The target was a NifU family protein from Actinomycetota.

Target sequence: MSGRRQPDIESVVSALHPFSSGLEADGYTLQVGLADGEGLCVEIVAGPEACEDCLIPKEMFTQMIVSTLDSKGLAFERVTLVYPNDRN

Starting antibody Fv (VH and VL, each numbered sequentially): VH: EVKLVESGGGLVKPGGSLKLSCAASGFDFEDFFMSWIRQTPEKRLEWVATILPDGSFKYYPDSVKGRFTISKDNARNTLYLQMSSLRSGDTALYYCTRHPPFRPGTDVWGQGTTVTVSS VL: DVLMTQTPLSLPVSLGDQASISCRSSQSLVDSNGKKYLEWYLQKPGQSPKLLIYKASKRASGVPDRFSGSGSGTDFTLKISRVEAEDLGVYYCFQGYYLLATFGSGTKLEIK

In silico complex, binder last:
């Protein structure tokens, strides 16, 4: 991954559209940002009508995101997924 | 009304191939994760394959990886399971299943189609 | 793969009895926010499985309140406070916390 051309945001948003479309049905918005060190940050933002118990496990969703991006040639060195109620 | 109807099961010899179909109706098929889950003659349930809503990612347990391929045709509202190199251990009732994206729970199951692998 | 162990494999009951079914996973099914990714399914004779409980303790739509789920970590329990004839069948626990999802071996609830 180091030394590879980093994918642009527009390509990442397009690749993750099936996830963002499904999340919108449950009241969530998926947002992406590039992070230092060739990382990707994916944030799930709860709207006012969001279904609190409708999110799948964070580790599972992270693996799905990583695998989807890899399959489309959009791999990142690091992918961080942030849920609305992270208690860390 | 949401329905999933499987077809294509039958008797096949070891080493053979078979393609299962699942006709979906009553929902926006392109928006859902779809899976195949099988039930062995011993009544064990085994997950077999999952495909993302747009078909961009597919995943399988090691027991079938390399032999089975899940696919979906969103224009025809149909899910497929292509099976090859079949073994006696693949004998089962194969369910087509749906789960909402990113929600826990497999909320719709078909009636199943039976695959029997026997010489 | 996460191994899911159910006990007992067969549970004979009289109608009106309380029933209790255990499920143990080989790895924790609880995330850093305390959410528990354990499901229970019931397969009645001649039918496909149907979801009863998700997130370890939440009843699916239309499931009577005599069904309750509890547990955390690797140990989970399904209880039926008063068994009715419609409750007979095979109960399966299921984990979808890890990508390679797995089912328990099943517990057959049957009349003594």
């Amino acid at each position: 991954m180091s030394g590879r051309r980093q994918p642009d945001i527009e390509s990442v948003v397009s690749a993750l559209h099936p996830f963002s479309s499904g999340l919108e049905a449950d009241g969530y918005t998926l947002q992406v940002g590039l992070a230092d060190g060739e990382g990707l940050c994916v944030e799930i933002v709860a709207g006012p009508e969001a279904c609190e118990d409708c999110l799948i496990p964070k580790e599972m969703f992270t693996q799905m995101i990583v695998s989807t991006l890899d399959s489309k040639g959009l791999a990142f060195e690091r992918v961080t997924l942030v849920y609305p109620n992270d208690r860390n | 009304e949401v329905k999933l109807v499987e077809s294509g099961g039958g008797l096949v010899k070891p080493g053979g191939s078979l393609k299962l179909s699942c006709a979906a109706s009553g929902f926006d098929f392109e928006d859902f994760f779809m899976s195949w889950i099988r039930q062995t003659p011993e009544k064990r349930l085994e997950w077999v394959a999952t495909i993302l809503p747009d078909g961009s990612f597919k995943y399988y347990p090691d027991s079938v990886k390399g032999r089975f391929t899940i696919s979906k045709d969103n224009a025809r509202n149909t899910l497929y399971l292509q099976m090859s190199s079949l073994r006696s251990g693949d004998t089962a009732l194969y369910y087509c299943t749906r789960h909402p994206p990113f929600r826990p729970g497999t909320d719709v199951w078909g009636q199943g189609t039976t695959v029997t692998v026997s010489s | 793969d996460v191994l899911m162990t159910q006990t007992p494999l067969s549970l004979p009951v009289s109608l009106g009895d309380q029933a209790s079914i255990s499920c143990r996973s080989s790895q924790s099914l609880v995330d850093s926010n305390g959410k528990k990714y354990l499901e229970w399914y019931l397969q009645k004779p001649g039918q496909s499985p149907k979801l009863l409980i998700y997130k370890a303790s939440k009843r699916a739509s239309g499931v009577p309140d005599r069904f309750s789920g509890s547990g955390s970590g690797t140990d989970f329990t399904l209880k039926i406070s008063r068994v009715e004839a419609e409750d007979l069948g095979v109960y399966y626990c299921f984990q979808g916390y890890y990508l390679l999802a797995t089912f328990g071996s099943g517990t057959k609830l049957e009349i003594k």

All structures and effects on binding came from a model's predictions, not from measurements.

Design 1 changed R to I at VH position 103 and, in VL, N to G at 33, K to D at 35 and Y to K at 37. It ranked worse than the starting Fv, which remained the working design. The variant could not be placed reliably on the target. Originally, VH R103 and VL K35 formed salt bridges with target D26 and D53 respectively, VL N33 hydrogen-bonded to target D86, and VL Y37 lay against target I56 and P57. Removing these partners and putting an acid near target D53 probably spoiled the match.

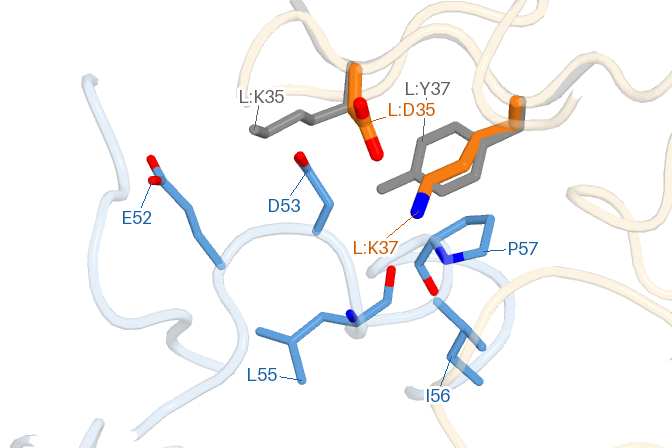
VL Y to K at 37 and K to D at 35, overlaid on the earlier pose near target D53, I56 and P57, with old side chains gray, new ones orange and target residues blue. In every panel, a dashed line is a polar contact in that particular model; the description keeps to bonds found in a majority of the models.

Design 2 combined F to L at VH position 57, P to I at VH 101, F to S at VH 102 and L to F at VL 99. It ranked far better and became the working design. Previously, VH F102 had covered the hydrophobic patch of target F19, L23, I56 and F61, while VH P101 touched G22 of the target. Now VH I101 took over the patch and made a backbone-to-backbone hydrogen bond with target I56, and VH S102 hydrogen-bonded to target D26 beside Y28. VH L57 kept the contact with target S67, and VL F99 met target M60 and Q63. Serving both nonpolar and polar groups from one loop plausibly helped, although no mutation was tested alone.

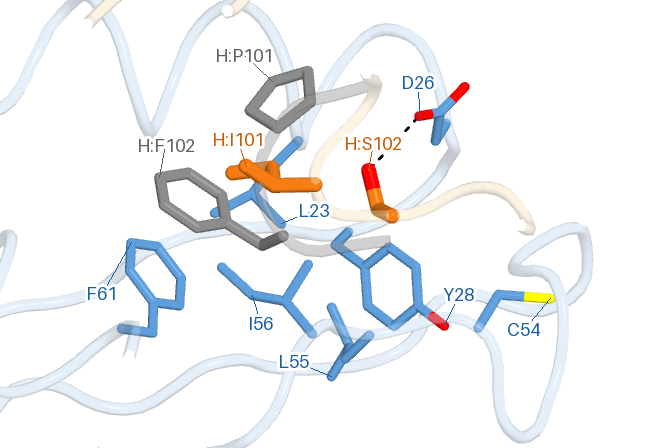
VH F to S at 102 and P to I at 101 near target L23, D26, Y28, I56 and F61, with the old binder overlaid on the new pose.

In design 3, VH received I to V at position 101 and S to L at 102, and the pair was predicted to be strongly deleterious. The shorter V101 reached only target F19, while L102 took over target L23, I56 and F61 along with the backbone hydrogen bond. The patch thus stayed covered, but the serine's bond to target D26 was gone, suggesting that hydrophobic coverage alone was insufficient.

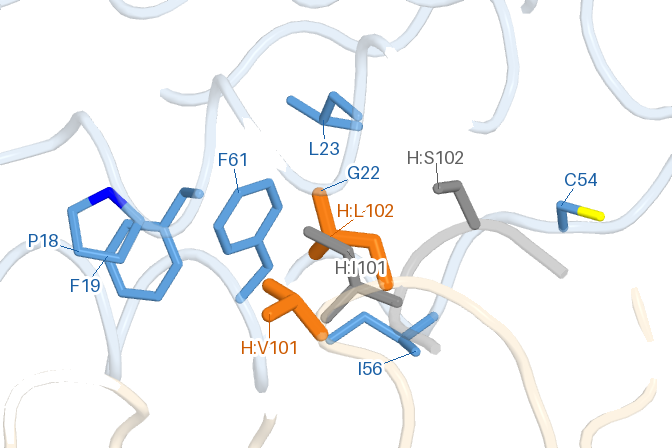
VH S to L at 102 and I to V at 101, with target F19, L23, I56 and F61.

Design 4 carried I to N at VH position 101, S to G at VL 32 and Y to S at VL 37. It greatly underperformed the working design in silico, and its binding mode was uncertain. A polar amide would be a poor substitute for VH I101 in the hydrophobic patch, and serine lacks the ring that VL Y37 laid on target P57. VL S32 had only grazed the target.

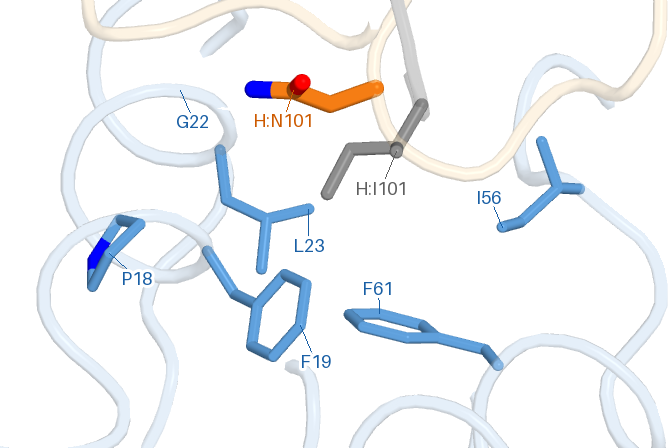
VH I to N at 101, overlaid on the earlier pose beside target F19, L23, I56 and F61.

With D to S at VH position 31 and Y to D at VL 97, design 5 was expected to be a weaker binder. VH S31 lost the aspartate's hydrogen bond to target S21. VL D97 still touched target P57, but offered a charged group where an aromatic ring had met the proline. Either change could have been responsible.

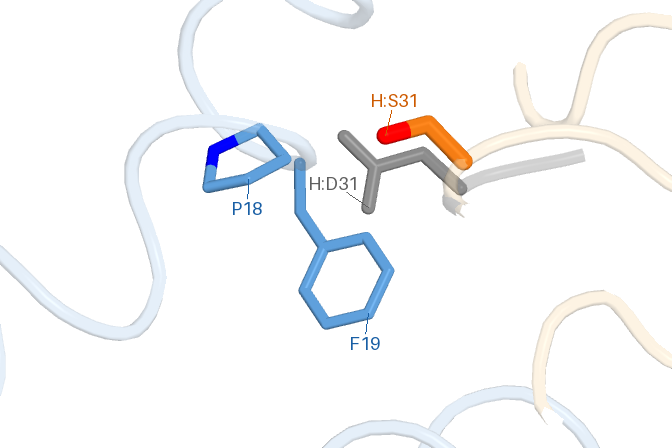
VH D to S at 31 near target P18 and F19, with the old binder overlaid on the new pose.

Design 6 altered VH by E to D at position 30, L to V at 52 and S to I at 56. It ranked better, and all three mutations were carried forward. Their own contacts did not explain the gain: position 30 stayed off the target, V52 lost the leucine's contact with target M64, and I56 only brushed target S71 and K72. Elsewhere, VH D31 settled against target S21 and G22, and VH F33 against target I56, so the benefit may have been indirect.

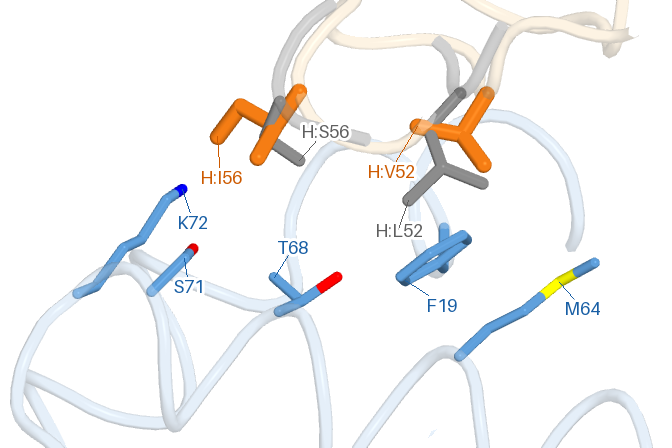
VH S to I at 56 and L to V at 52, with target F19, M64, S71 and K72.

Design 7 introduced F to V at VH position 33, L to W at VH 57 and P to Y at VH 100, and ranked far worse. W57 added a contact with target Q63 and Y100 reached target D26, but V33 gave up the phenylalanine's hold on target I56 and M64. VH D31 and D54 also lost packing against the target helix bearing P18, S21 and G22. The added aromatic bulk apparently did not compensate.

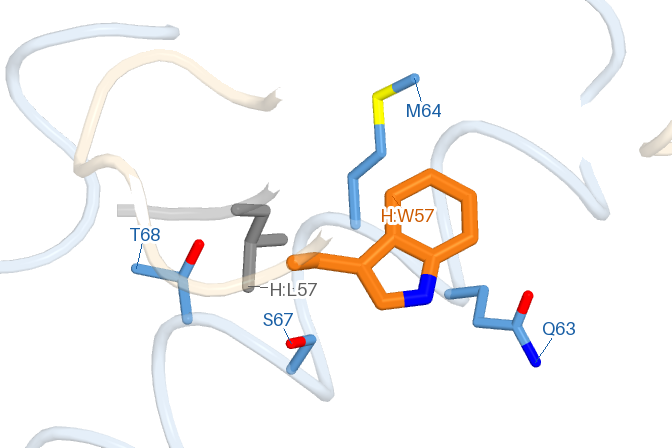
VH L to W at 57, with target Q63, M64, S67 and T68.

Design 8 comprised Y to F at VH position 59, I to L at VH 101, P to S at VH 104 and Y to F at VL 37. It was expected to be a much weaker binder and gave no dependable complex. The replaced residues had contacted target M64, the hydrophobic patch, C54 and P57, respectively. Most of these mutations were conservative, so exact shape or the tyrosine hydroxyls may have mattered, as may the proline's stiffening of the loop.

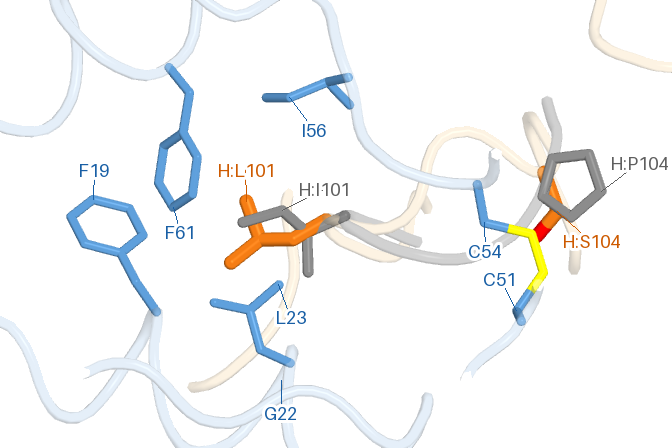
VH I to L at 101 and P to S at 104, with target F19, L23, C54, I56 and F61.

S to T at VH position 102, R to V at VH 103 and N to K at VL 33 made up design 9, which underperformed by a wide margin in silico. Its contacts could not be assigned with confidence. VH S102 and R103 had both engaged target D26, and VL N33 had bonded to target D86. Valine cannot form the arginine's salt bridge, and threonine's extra methyl may have crowded the serine's site.

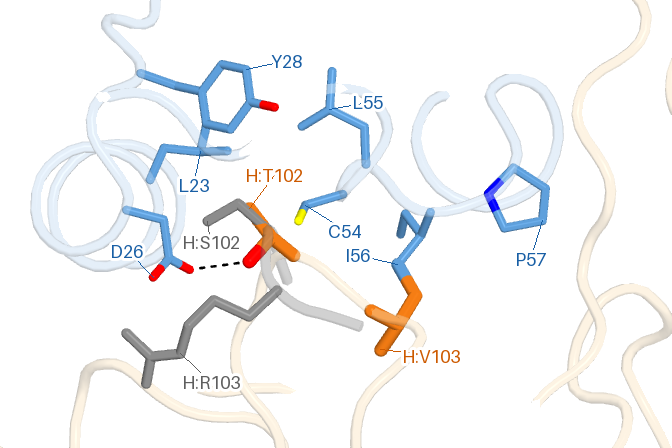
VH S to T at 102 and R to V at 103, with target D26, Y28 and C54.

Design 10 changed K to N at VL position 35 and F to Q at VL 99. It ranked far worse. The neutral N35 lost the salt bridge to target D53, as did the unmutated VL K55, and Q99 no longer held the surface of target M60, Q63 and M64. Poorer charge pairing and the loss of nonpolar contact were both plausible causes.

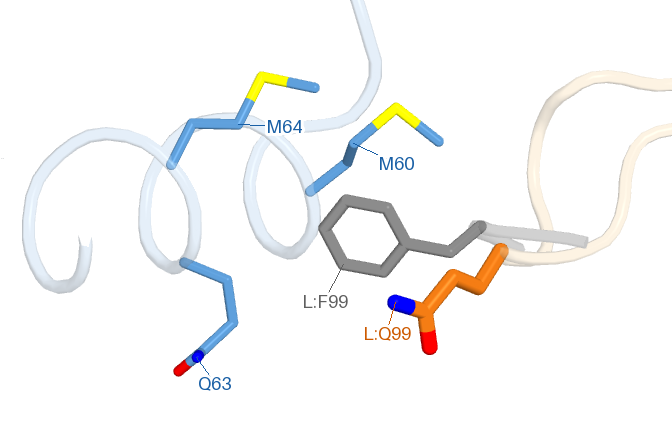
VL F to Q at 99, with target M60, Q63 and M64.

In design 11, L to P at VH position 57 and S to N at VH 102 were together predicted to be highly deleterious. No trustworthy pose emerged. L57 had rested on target M64 and S67, and proline could have distorted the backbone there. Asparagine, although polar, may not have fitted where serine met target D26 and Y28.

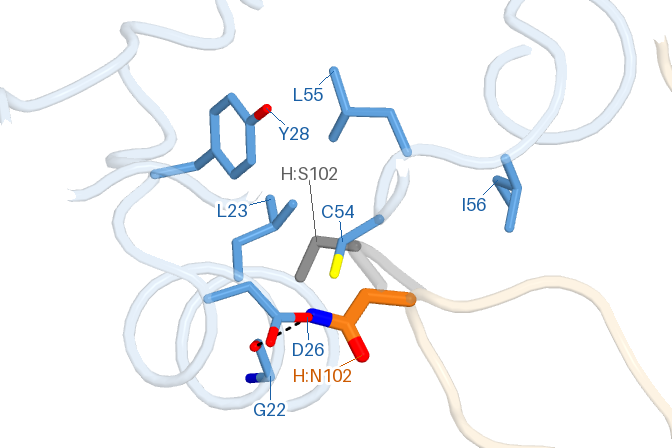
VH S to N at 102, with target L23, D26 and Y28.

Design 12 joined S to R at VH position 102 with three VL mutations: Y to F at 54, Y to D at 97 and Y to F at 98. It ranked far worse, and its placement was unresolved. Arginine might have been too large for the serine's site, despite complementing the charge of target D26. The VL Y97 ring on target P57 was also removed, whereas the rings at VL 54 and 98, near target C54 and M60, were retained.

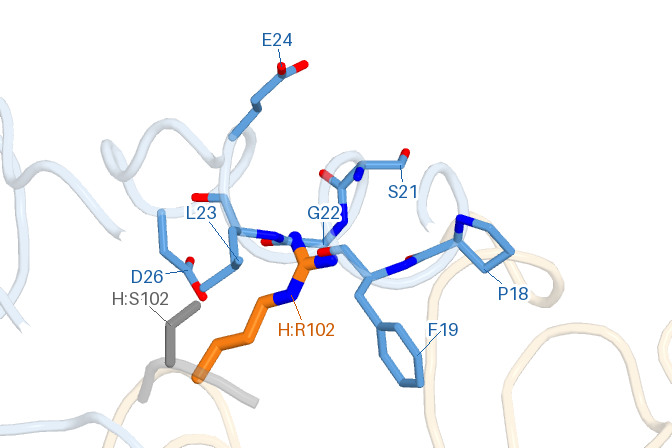
VH S to R at 102, overlaid on the earlier pose near target G22, L23, E24 and D26.

Design 13, with Y to R at VH position 59, I to D at VH 101 and Y to S at VL 54, was expected to bind much more weakly. Its orientation on the target was uncertain. Burying an aspartate among target F19, L23 and F61 would probably be costly, and the tyrosines that had contacted target M64 and C54 were lost at the same time.

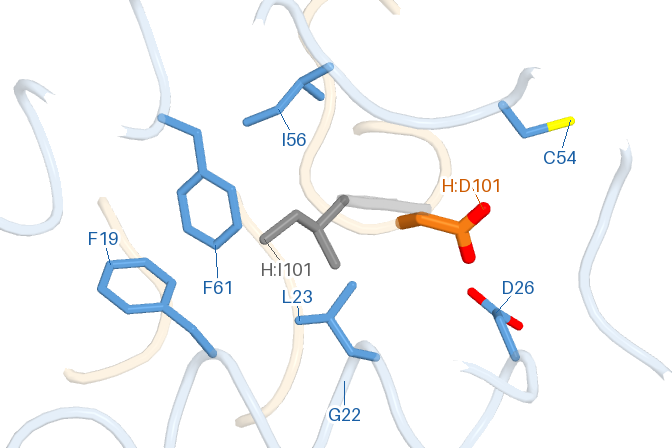
VH I to D at 101, overlaid on the earlier pose beside target F19, L23, I56 and F61.

Design 14 made the mutations L to F at VH position 57, S to F at VH 102, Y to R at VL 97 and F to L at VL 99. It fell far below the working design in silico and lacked a well-defined pose. All but R97 restored starting residues. With VH I101 already on the hydrophobic patch, F102 may have competed for that space, and its side chain could not hydrogen-bond to target D26.

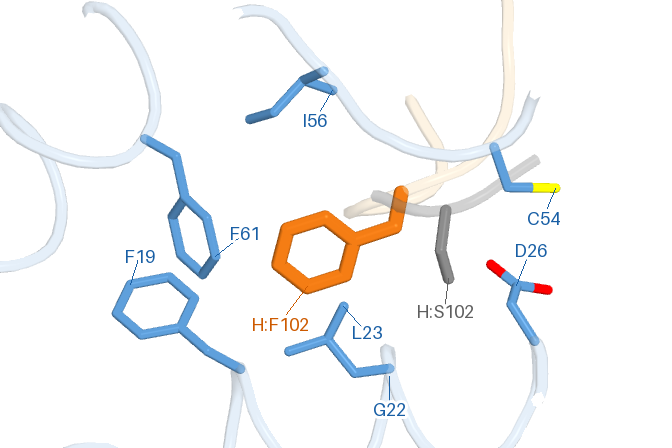
VH S to F at 102, with target F19, L23, D26, I56 and F61.

Design 15 paired P to M at VH position 53 with F to L at VL 99. It outperformed the working design in silico and replaced it. Where proline had hardly reached the target, the longer, flexible M53 lay against target F19, and neighboring VH V52 gained contact with the same ring. VL L99 kept target M60 but relinquished Q63 and M64. Fuller enclosure of target F19 was a reasonable explanation, though the two mutations were introduced together.

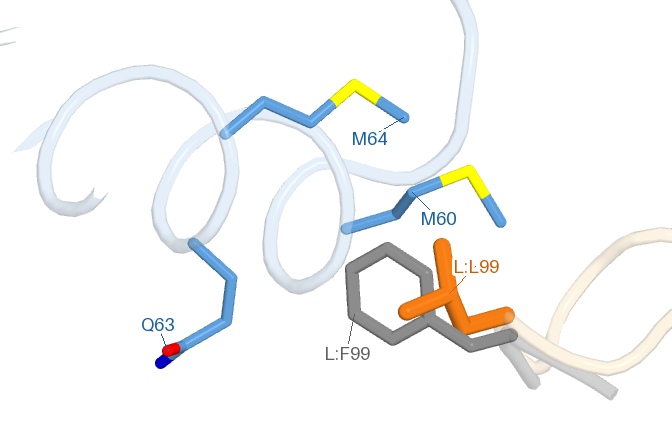
VL F to L at 99, with target M60, Q63 and M64.

Design 16 contained M to L at VH position 53, S to M at VH 102 and Y to V at VL 97, a set predicted to be strongly deleterious. The modelled complex was too uncertain to interpret. Methionine lacked the hydroxyl that had bonded to target D26, while the branched L53 and V97 may have fitted less well against target F19 and P57.

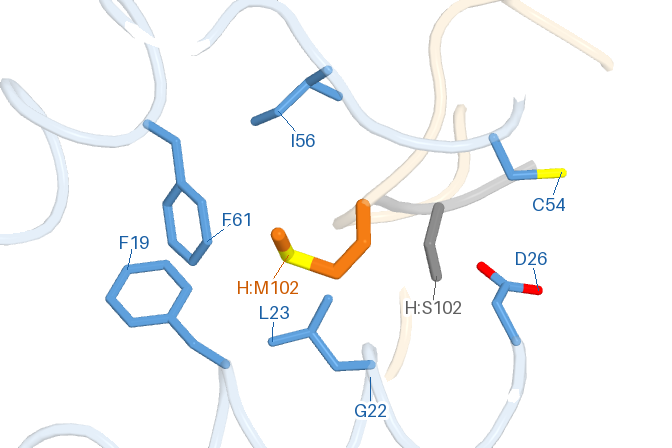
VH S to M at 102, with target F19, L23, D26 and I56.

Y to R at VL position 97 and L to F at VL 99 gave design 17, which ranked worse. R97 made only glancing contact with target P57, and VL K58 lost its salt bridge to target D53. F99 regained target M64, and VL K35 gained hydrogen bonds to the target backbone at D53 and L55, but these evidently did not offset the cost. Loss of the tyrosine was a likely contributor, although it was not isolated.

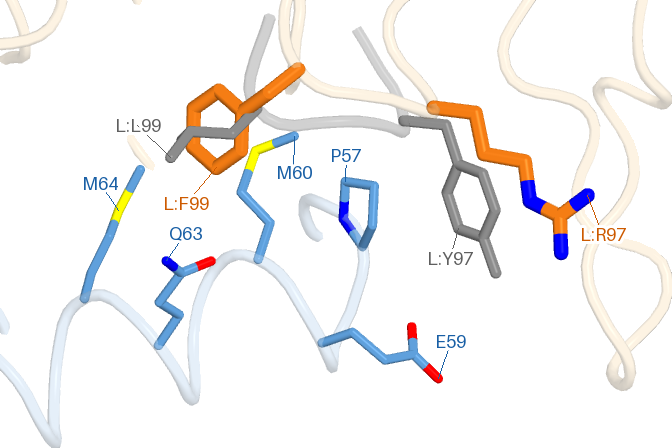
VL L to F at 99 and Y to R at 97, with target P57, M60 and M64.

Design 18 changed H to K at VH position 99 and N to D at VL 33. It was predicted to be roughly neutral and was not kept. Either residue at VH 99 only skimmed target I56. VL D33 exchanged the hydrogen bond to target D86 for a salt bridge with target K58, but sat close to the like charge of D86, so attraction and repulsion may have cancelled.

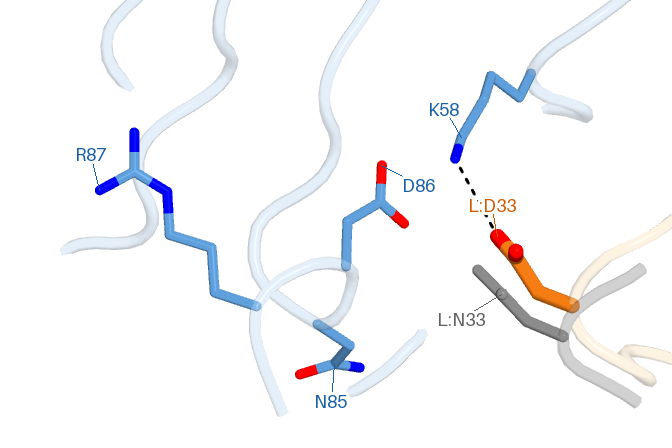
VL N to D at 33, with target K58, N85, D86 and R87.

The best design overall was design 15, which ranked far better than the start and had a confidently predicted interface. It carried VH D30, V52, M53, I56, L57, I101 and S102, while VL had returned to its starting sequence.

Final sequence: VH: EVKLVESGGGLVKPGGSLKLSCAASGFDFDDFFMSWIRQTPEKRLEWVATIVMDGILKYYPDSVKGRFTISKDNARNTLYLQMSSLRSGDTALYYCTRHPISRPGTDVWGQGTTVTVSS VL: DVLMTQTPLSLPVSLGDQASISCRSSQSLVDSNGKKYLEWYLQKPGQSPKLLIYKASKRASGVPDRFSGSGSGTDFTLKISRVEAEDLGVYYCFQGYYLLATFGSGTKLEIK

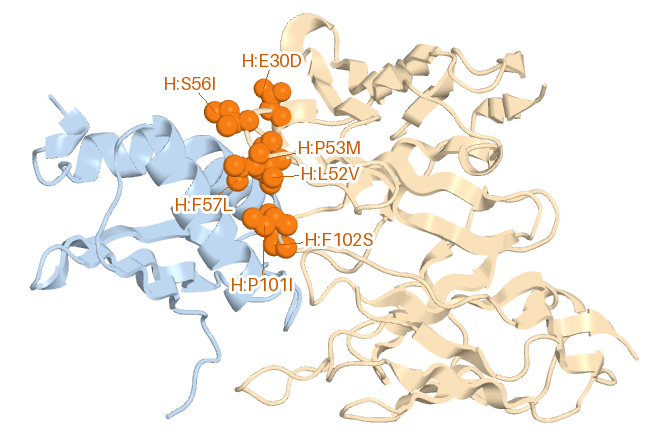
The whole final complex, with the target pale blue, the binder pale orange and side chains differing from the start as orange spheres.

Taken together, the predictions favored a VH CDR3 with isoleucine at 101 on target F19, L23, I56 and F61, followed by a small hydrogen-bonding serine at 102 and a basic arginine at 103 for target D26. Around this center they favored nonpolar VH V52 and M53 on target F19, aromatic or aliphatic VH F33, L57 and Y59 on target M64, and VH D31 bonding to target S21. In VL, the preferred pattern was lysines at 35, 55 and 58 around target D53, tyrosines at 37 and 97 on target P57, and a hydrophobic residue at 99 on target M60.

Because mutations always came in groups, these preferences were inferences. The predictions argued against polar residues at VH 101, and even valine or leucine there appeared only in much poorer designs. They likewise disfavored designs that enlarged VH S102, removed the rings of VH F33 or VL Y37 and Y97, or withdrew the positive charges facing target D26 and D53.